Target, the DUF6455 domain-containing protein from Roseovarius: MTNVTFKKHADLVDRMANTLGVDLEEVMMEGRMTMDQLGDAVLSCTGCSCPGDCETWLAARQGSADEAPDYCRNADMLVRLREGKTA

Starting antibody Fv, with heavy (H:) and light (L:) chains each numbered sequentially: VH: EVQLVESGGGLVQPGGSLRLSCVASGLTSRAYVMSWVRQAPGKGLEWVSAIIEFPGKIYYSDSVKGRFTISRDSSMNTLYLQMDSLRVEDTAVYFCARSKPTIAYSLFPPDYDFDYWGQGTLVTVSS VL: QSVVTQPPSVSAAPGQKVTISCSGGSFVIGDNYVSWYQQLPGTAPKLLIYDDSKRPSGIPDRFSGSKSGTSATLDITGLQTGDEADYYCGTFDSRRNANVFGGGTKLTVL

Structure prediction before any mutation:
């Protein structure tokens, strides 16, 4: 996996989190998500068959959304984090 | 506005030591990657060292490993570079630089997009 | 010697276009994003382009970046005398786990 591919999906995870109302920096600083769990989320995102659809969906949102797209492998984790739980 | 101000440069003999400081100020105070980049007179840019605040990783160029030590005092928003065993080829303007913050790159050394730079401090190593 | 190669100089007249190249291997340019910096004489560098082709806020669209294979390119159109500066590409070297800069390109506007 190239650094470009990894950085692209790390960016998608971070943007998806922000769109769902989750600040991953705060979550990590609060101890609700470990570095290993962040790595797993990014790797899970690299396995997605729909990164282009994800980018289009994110671009169409101008701030926030209540739910992730159906294909997002990190949706359940991000909802838990939004609710104040651990990853 | 983010501002980075370097200090501590000066004239030193080969084998000597200097400690550089970089004070950060502004509303966005948490940078995940802070770096030192140097430029010898009339030469190009050379990356020296970086520190990632979270999870606290430190990187050095091969040219300075074992001689330079980067550190940070988050309570003072200050980045340091301790330079020991200085050589003539270490003569340069030393810039403090910040990369665009992103938590997603803490897993792996990021490409460092240096979006804020100080004005530099001159270090001259000469007999 | 830089592992990333730039031409040492380029020149063009005001209003014209210039292209600056940045070449490296697959473990450098091929695998990693490229950034571009402008350094006006006597000043600190300024970020022009990141992630191969993205512009930070405040950078006009006459500056553009692209990448193909192991070569990255900065295009500057509508050249102005104020563009006269040194230009550096920067990237990551996956083998050395380190940042690298190209050697720099001096742009002379006529």
């Amino acid at each position: 996996m190239t650094n470009v591919t990894f950085k692209k999906h790390a960016d998608l995870v971070d943007r998806m989190a922000n769109t769902l109302g989750v600040d991953l920096e705060e979550v990590m600083m609060e101890g609700r998500m470990t570095m290993d769990q962040l790595g797993d989320a990014v790797l899970s995102c690299t396995g997605c068959s729909c990164p282009g659809d994800c980018e289009t969906w994110l671009a169409a949102r101008q701030g926030s959304a209540d739910e992730a797209p159906d294909y997002c492998r990190n949706a359940d984790m991000l909802v838990r984090l939004r609710e104040g739980k651990t990853a | 506005e983010v501002q980075l101000v370097e200090s501590g440069g000066g004239l030193v003999q080969p084998g000597g030591s200097l400690r550089l400081s970089c004070v950060a100020s502004g509303l966005t105070s948490r940078a995940y990657v802070m770096s030192w980049v140097r430029q010898a007179p009339g030469k190009g840019l050379e990356w020296v060292s970086a520190i990632i605040e979270f999870p606290g990783k430190i990187y050095y160029s091969d040219s300075v490993k074992g001689r330079f030590t980067i550190s940070r005092d988050s309570s003072m928003n200050t980045l340091y570079l301790q330079m020991d065993s200085l050589r003539v080829e270490d003569t340069a303007v030393y810039f403090c630089a910040r990369s665009k913050p992103t938590i997603a790159y803490s897993l792996f050394p990021p490409d460092y997009d240096f979006d804020y730079w100080g004005q530099g401090t001159l270090v001259t190593v000469s007999s | 010697q830089s592992v990333v190669t730039q031409p040492p100089s380029v020149s063009a007249a005001p209003g014209q276009k210039v292209t600056i190249s940045c070449s490296g291997g697959s473990f450098v340019i091929g695998d990693n994003y490229v950034s571009w910096y402008q350094q006006l004489p006597g000043t600190a560098p300024k970020l022009l382009i990141y992630d191969d082709s993205k512009r930070p806020s405040g950078i006009p669209d006459r500056f553009s970046g692209s990448k193909s294979g192991t070569s990255a390119t900065l295009d500057i159109t509508g050249l102005q005398t104020g563009d006269e500066a040194d230009y550096y590409c920067g990237t990551f070297d996956s083998r050395r786990n380190a940042n690298v800069f190209g050697g720099g390109t001096k742009l002379t506007v006529l």

All structures and binding effects described here are computed predictions, not measurements.

## Position 103 in CDR-H3

What does H:I103P do to the starting design, our first baseline?

Prediction: Computed binding holds steady. H:Ile103 rests against the target's Leu24, Glu25 and Met28 (target residues carry no prefix), and the compact proline keeps all but Met28. H:Ser106 also leaves Met35, while H:Ser29 gains a hydrogen bond to Glu25. These shifts may cancel out, and the baseline stays.

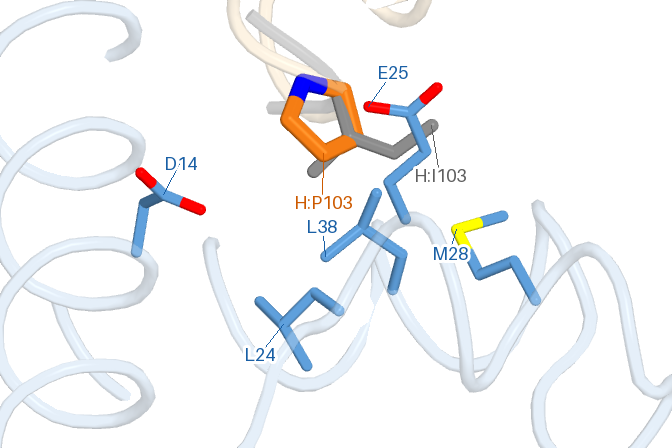
H:I103P near Leu24, Glu25 and Met28, with the old side chain gray, the new one orange and target residues blue. The close-ups each come from a single predicted structure, whose polar contacts are dashed; the text follows the consensus of the predictions, so the two can differ.

## An aspartate in CDR-L2

Does removing a charge with L:D51N matter?

Prediction: The mutant is about as likely to bind, by the model. L:Asp51 only grazes Lys7, and asparagine makes no consistent contact, so this position seems peripheral. The substitution is not kept.

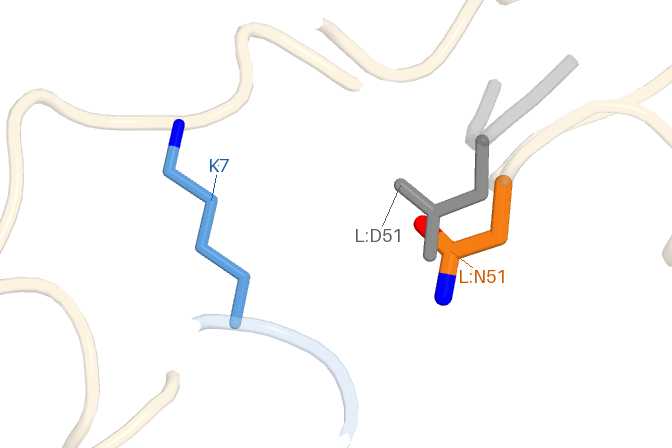
L:D51N beside Lys7.

## A longer acid

What happens with H:D111E, in CDR-H3?

Prediction: Expected binding is essentially unchanged. H:Asp111 lies against Lys7 and forms a salt bridge with it. Glutamate loses the packing but keeps the bridge, suggesting that either acid can serve. Aspartate stays.

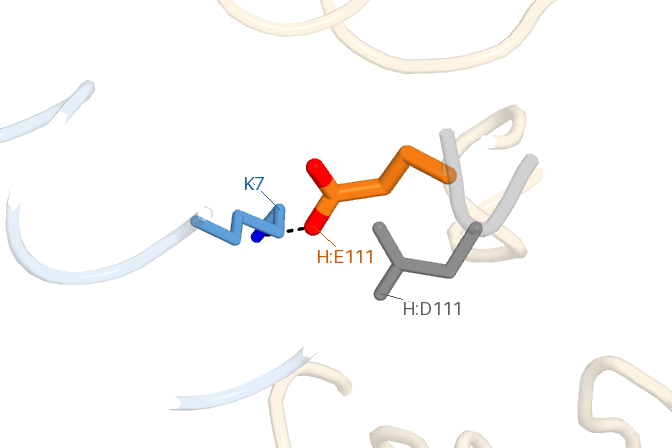
H:D111E beside Lys7.

## Serine to leucine

How does the CDR-H3 substitution H:S106L fare?

Prediction: The model sees little difference. Serine touches Met35, and the greasier leucine reaches Leu38 too. Meanwhile, L:Asp31 loses its backbone hydrogen bond to Asn3, perhaps offsetting the extra packing. The baseline is unchanged.

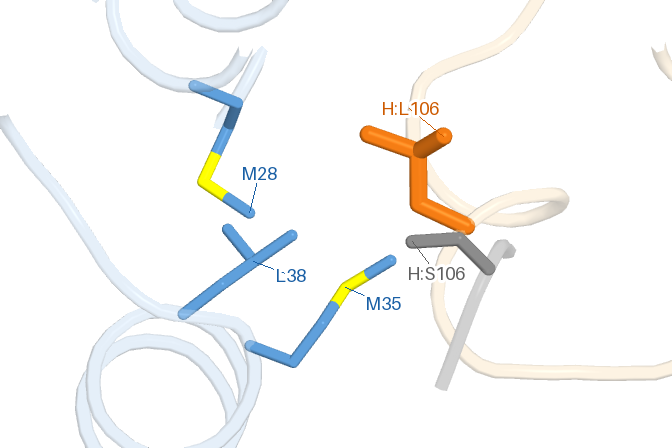
H:S106L near Met28, Met35 and Leu38.

## Neighbors in CDR-L1

What about L:D31Y+L:N32S?

Prediction: This mutant is expected to be a weaker binder. In the baseline, the backbone of L:Asp31 hydrogen-bonds to those of Asn3 and Val4, and L:Asn32 also bonds to Asn3. The model cannot place the mutant reliably. Disturbing this polar network is a plausible cause, though neither substitution can be singled out, and both are dropped.

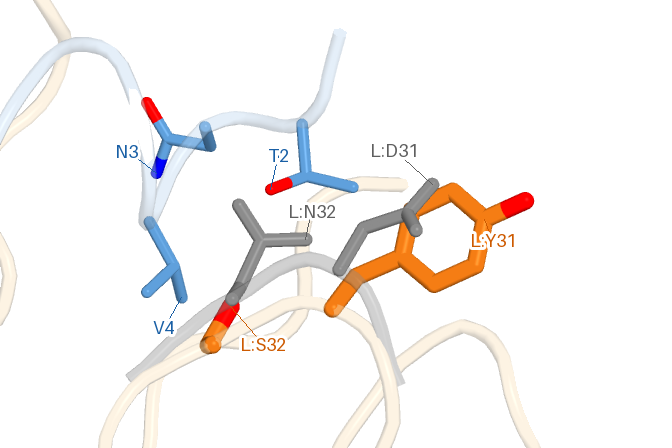
L:D31Y+L:N32S near Thr2, Asn3 and Val4.

## Across CDR-H2 and CDR-H3

How does H:F54I+H:I103H compare with the baseline?

Prediction: It comes out roughly level in computed binding. H:Phe54 covers Met28 and Met29, whereas isoleucine touches Glu25 and Met29. H:His103 keeps Leu24 and Glu25, gives up Met28 and hydrogen-bonds to Asp14. A polar gain may balance lost hydrophobic packing, and neither substitution is kept.

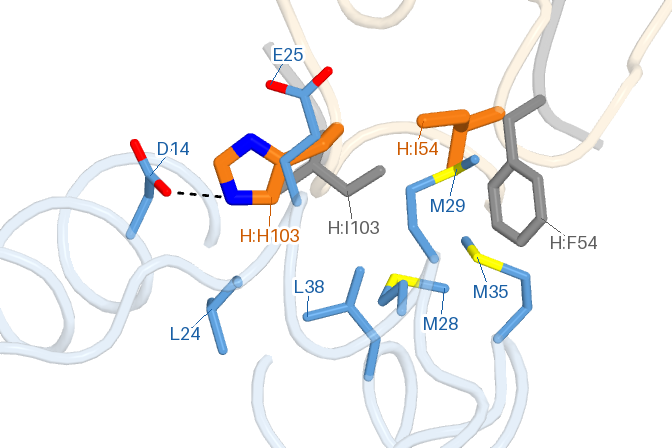
H:F54I+H:I103H near Asp14, Leu24, Glu25, Met28 and Met29.

## A tyrosine's hydroxyl

Does L:Y33F, in CDR-L1, change anything?

Prediction: Modelled binding stays about the same. Phenylalanine sits on Val4 and Lys7 as tyrosine does, and also touches Lys8. The hydroxyl appears dispensable, but the baseline keeps its tyrosine.

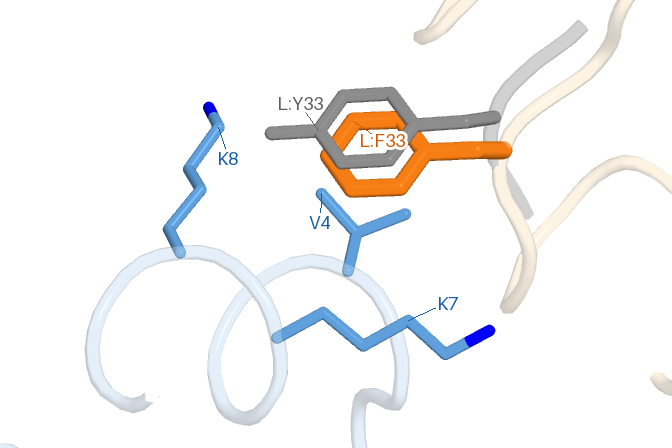
L:Y33F near Val4, Lys7 and Lys8.

## One substitution in each chain

What follows from H:D111N+L:Y33H?

Prediction: The pair is less likely to bind, by the model. Both original residues contact Lys7. Neutral asparagine cannot form a salt bridge, and histidine offers a smaller, more polar ring. Either could be responsible, and no dependable structure emerges to show which. The baseline stands.

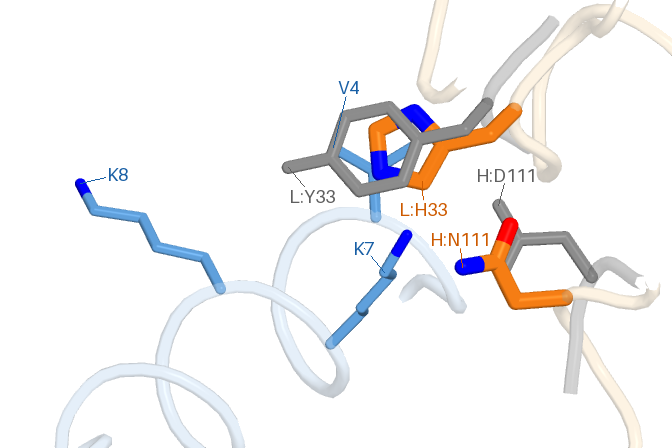
H:D111N+L:Y33H near Val4, Lys7 and Lys8.

## Leucine to valine

What is the effect of H:L107V, in CDR-H3?

Prediction: Computed binding goes up. Leucine lies along a target helix, touching Met35, Leu38, Gly39 and Val42. Valine keeps only Met35 and Leu38, while H:Ser29 gains a hydrogen bond to Glu25. That bond also appears in mutants with no benefit, so the contacts do not readily explain the gain. This becomes the baseline.

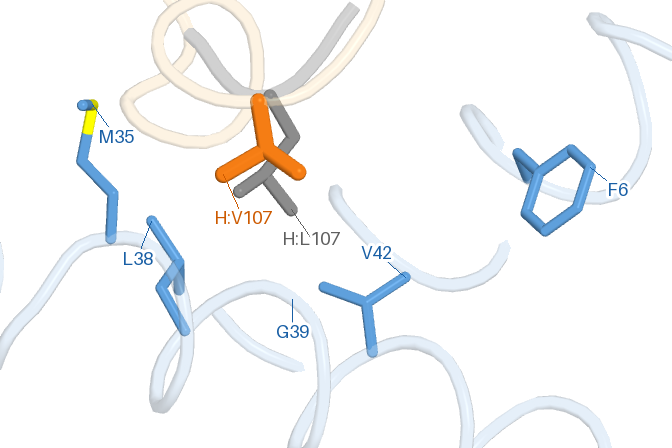
H:L107V near Met35, Leu38, Gly39 and Val42.

## Across CDR-H1 and CDR-H3

How does the new baseline respond to H:A31L+H:I103P?

Prediction: The mutant is expected to be a stronger binder. H:Ala31 hardly reaches Glu25, but leucine packs against both Glu25 and Met29. H:Pro103 retains Leu24 and Glu25 while releasing Met28 and Leu38. On either side of it, H:Thr102 and the backbone of H:Ala104 gain hydrogen bonds to Asp14.

Proline alone made little difference earlier, but in a different background, so the credit stays with the pair. Both substitutions carry forward.

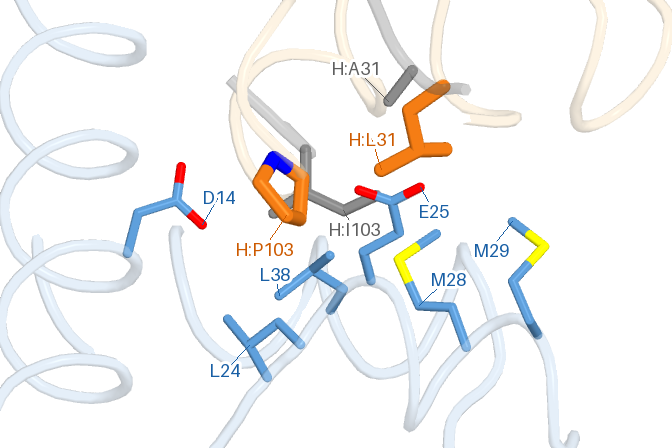
H:A31L+H:I103P near Asp14, Leu24, Glu25, Met28 and Met29.

## Tyrosine to arginine

What does H:Y105R do in CDR-H3?

Prediction: Computed binding goes up sharply. Tyrosine leans on Lys7 and Ala10, whereas arginine forms a salt bridge with Asp11. New hydrogen bonds also link the backbone of H:Pro109 to Lys7, and L:Asp31 to the backbone of Asn3. A long, positive side chain probably suits this acidic spot on the helix better than a ring does. The mutant is the new baseline.

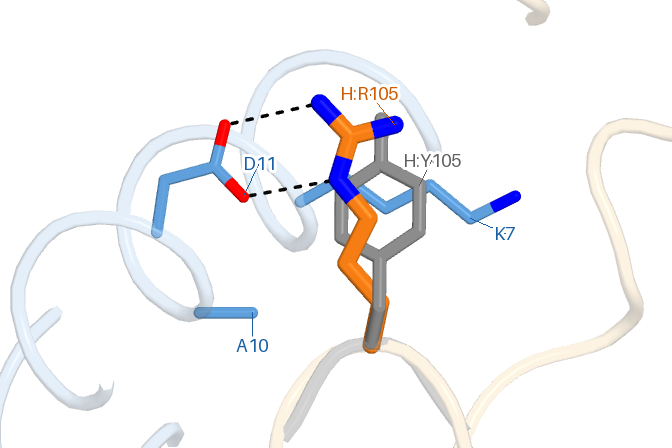
H:Y105R near Lys7, Ala10 and Asp11.

## Tyrosine to serine

What happens in CDR-L1 with L:Y33S?

Prediction: The mutant is far less likely to bind, by the model. Serine scarcely reaches Val4 and Lys7, where tyrosine packs. H:Phe108 loses contact with Lys7, and the hydrogen bonds just gained by H:Pro109 and L:Asp31 disappear. Since phenylalanine was tolerated, the large ring is probably what counts. Tyrosine stays.

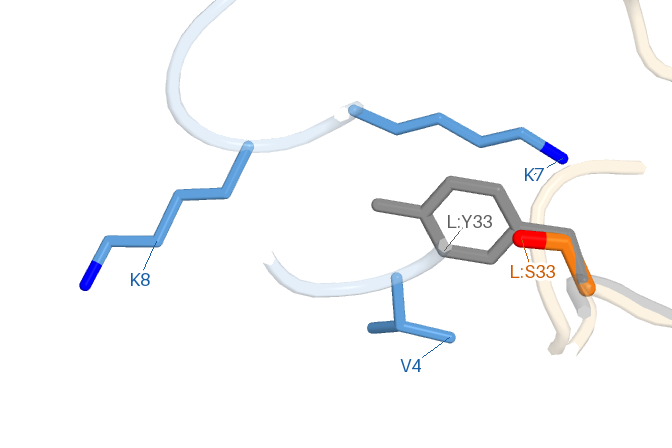
L:Y33S near Val4, Lys7 and Lys8.

## Proline to leucine

How does H:P103L fare in CDR-H3?

Prediction: Computed binding goes down. Leucine keeps Leu24 and Glu25, adds Met28 and Leu38, and makes a backbone hydrogen bond to Asp14, though H:Leu31 loses Met29. More contact is not necessarily better: in this background, proline may help shape the loop or leave room for H:Leu31. Proline is retained.

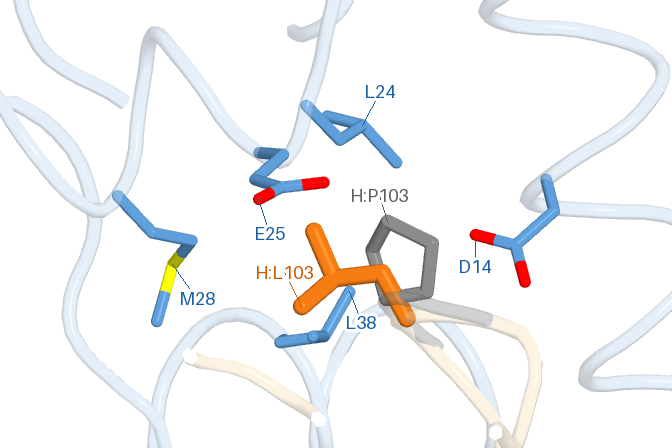
H:P103L near Asp14, Leu24, Glu25, Met28 and Leu38.

## Alanine to isoleucine

What does H:A104I do in CDR-H3?

Prediction: A much weaker binder is expected. Alanine nestles among Ala10, Val13 and Leu38, with its backbone bonded to Asp14. Isoleucine instead touches Asp14, Leu24 and Leu38, and the hydrogen bonds to Asp14 from this residue and H:Thr102 vanish. The larger side chain seems not to fit the recess, so alanine stays.

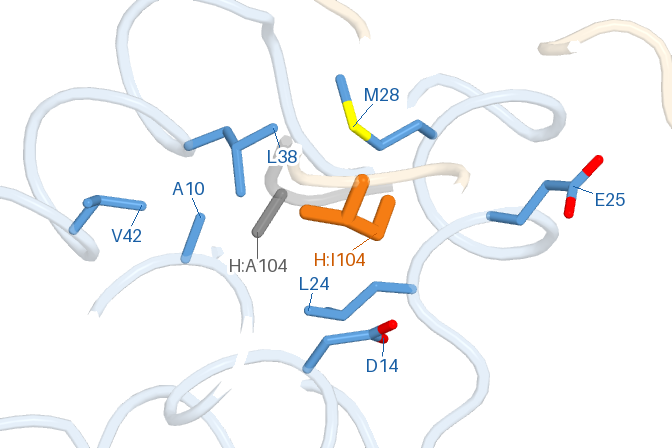
H:A104I near Ala10, Asp14, Leu24 and Leu38.

## Alanine to methionine

And H:A104M, with its flexible, unbranched side chain?

Prediction: Computed binding again falls steeply. Methionine contacts Asp14, Leu24, Glu25 and Leu38, abandoning Ala10 and Val13, and the same hydrogen bonds to Asp14 are lost. This points to size, more than branching, as the problem. The baseline stays.

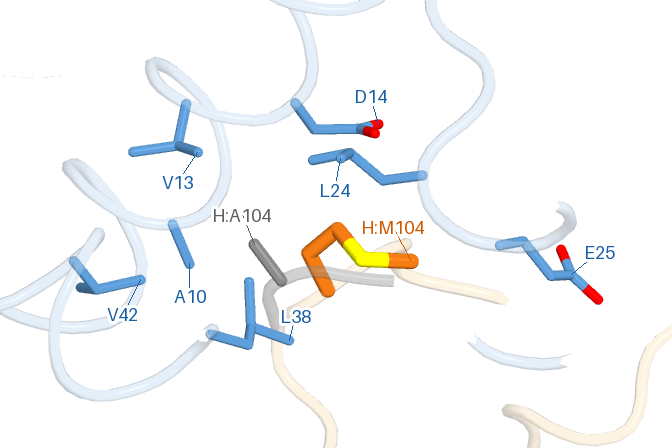
H:A104M near Ala10, Val13, Asp14, Leu24, Glu25 and Leu38.

## What this target wants

The best design carries H:A31L+H:I103P+H:Y105R+H:L107V. It has a confidently modelled interface and is expected to be a much stronger binder than the start.

Final sequence: VH: EVQLVESGGGLVQPGGSLRLSCVASGLTSRLYVMSWVRQAPGKGLEWVSAIIEFPGKIYYSDSVKGRFTISRDSSMNTLYLQMDSLRVEDTAVYFCARSKPTPARSVFPPDYDFDYWGQGTLVTVSS VL: QSVVTQPPSVSAAPGQKVTISCSGGSFVIGDNYVSWYQQLPGTAPKLLIYDDSKRPSGIPDRFSGSKSGTSATLDITGLQTGDEADYYCGTFDSRRNANVFGGGTKLTVL

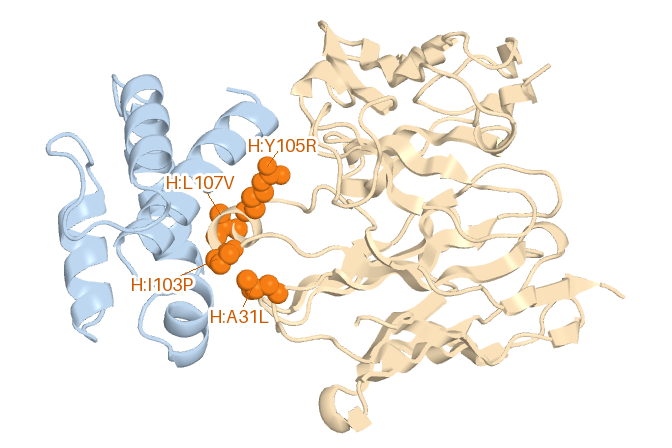
The final complex, with the target pale blue, the binder pale orange and the changed side chains as orange spheres.

The predictions favor a CDR-H3 that fits closely against the target's helices and pairs with their charges. That means a small residue at H:104, hydrogen bonds to Asp14 from its backbone and H:Thr102, arginine at H:105 for Asp11, and an acid at H:111 for Lys7. Valine is preferred to leucine at H:107 against Met35 and Leu38, and proline at H:103 works alongside leucine at H:31, which covers Glu25 and Met29.

In the light chain, the model favors a large aromatic ring at L:33 over Val4 and Lys7, with L:Asp31 and L:Asn32 holding the target's N-terminal segment. It argues against bulk at H:104, leucine in place of H:Pro103 and serine at L:33, and against the paired substitutions L:D31Y+L:N32S and H:D111N+L:Y33H.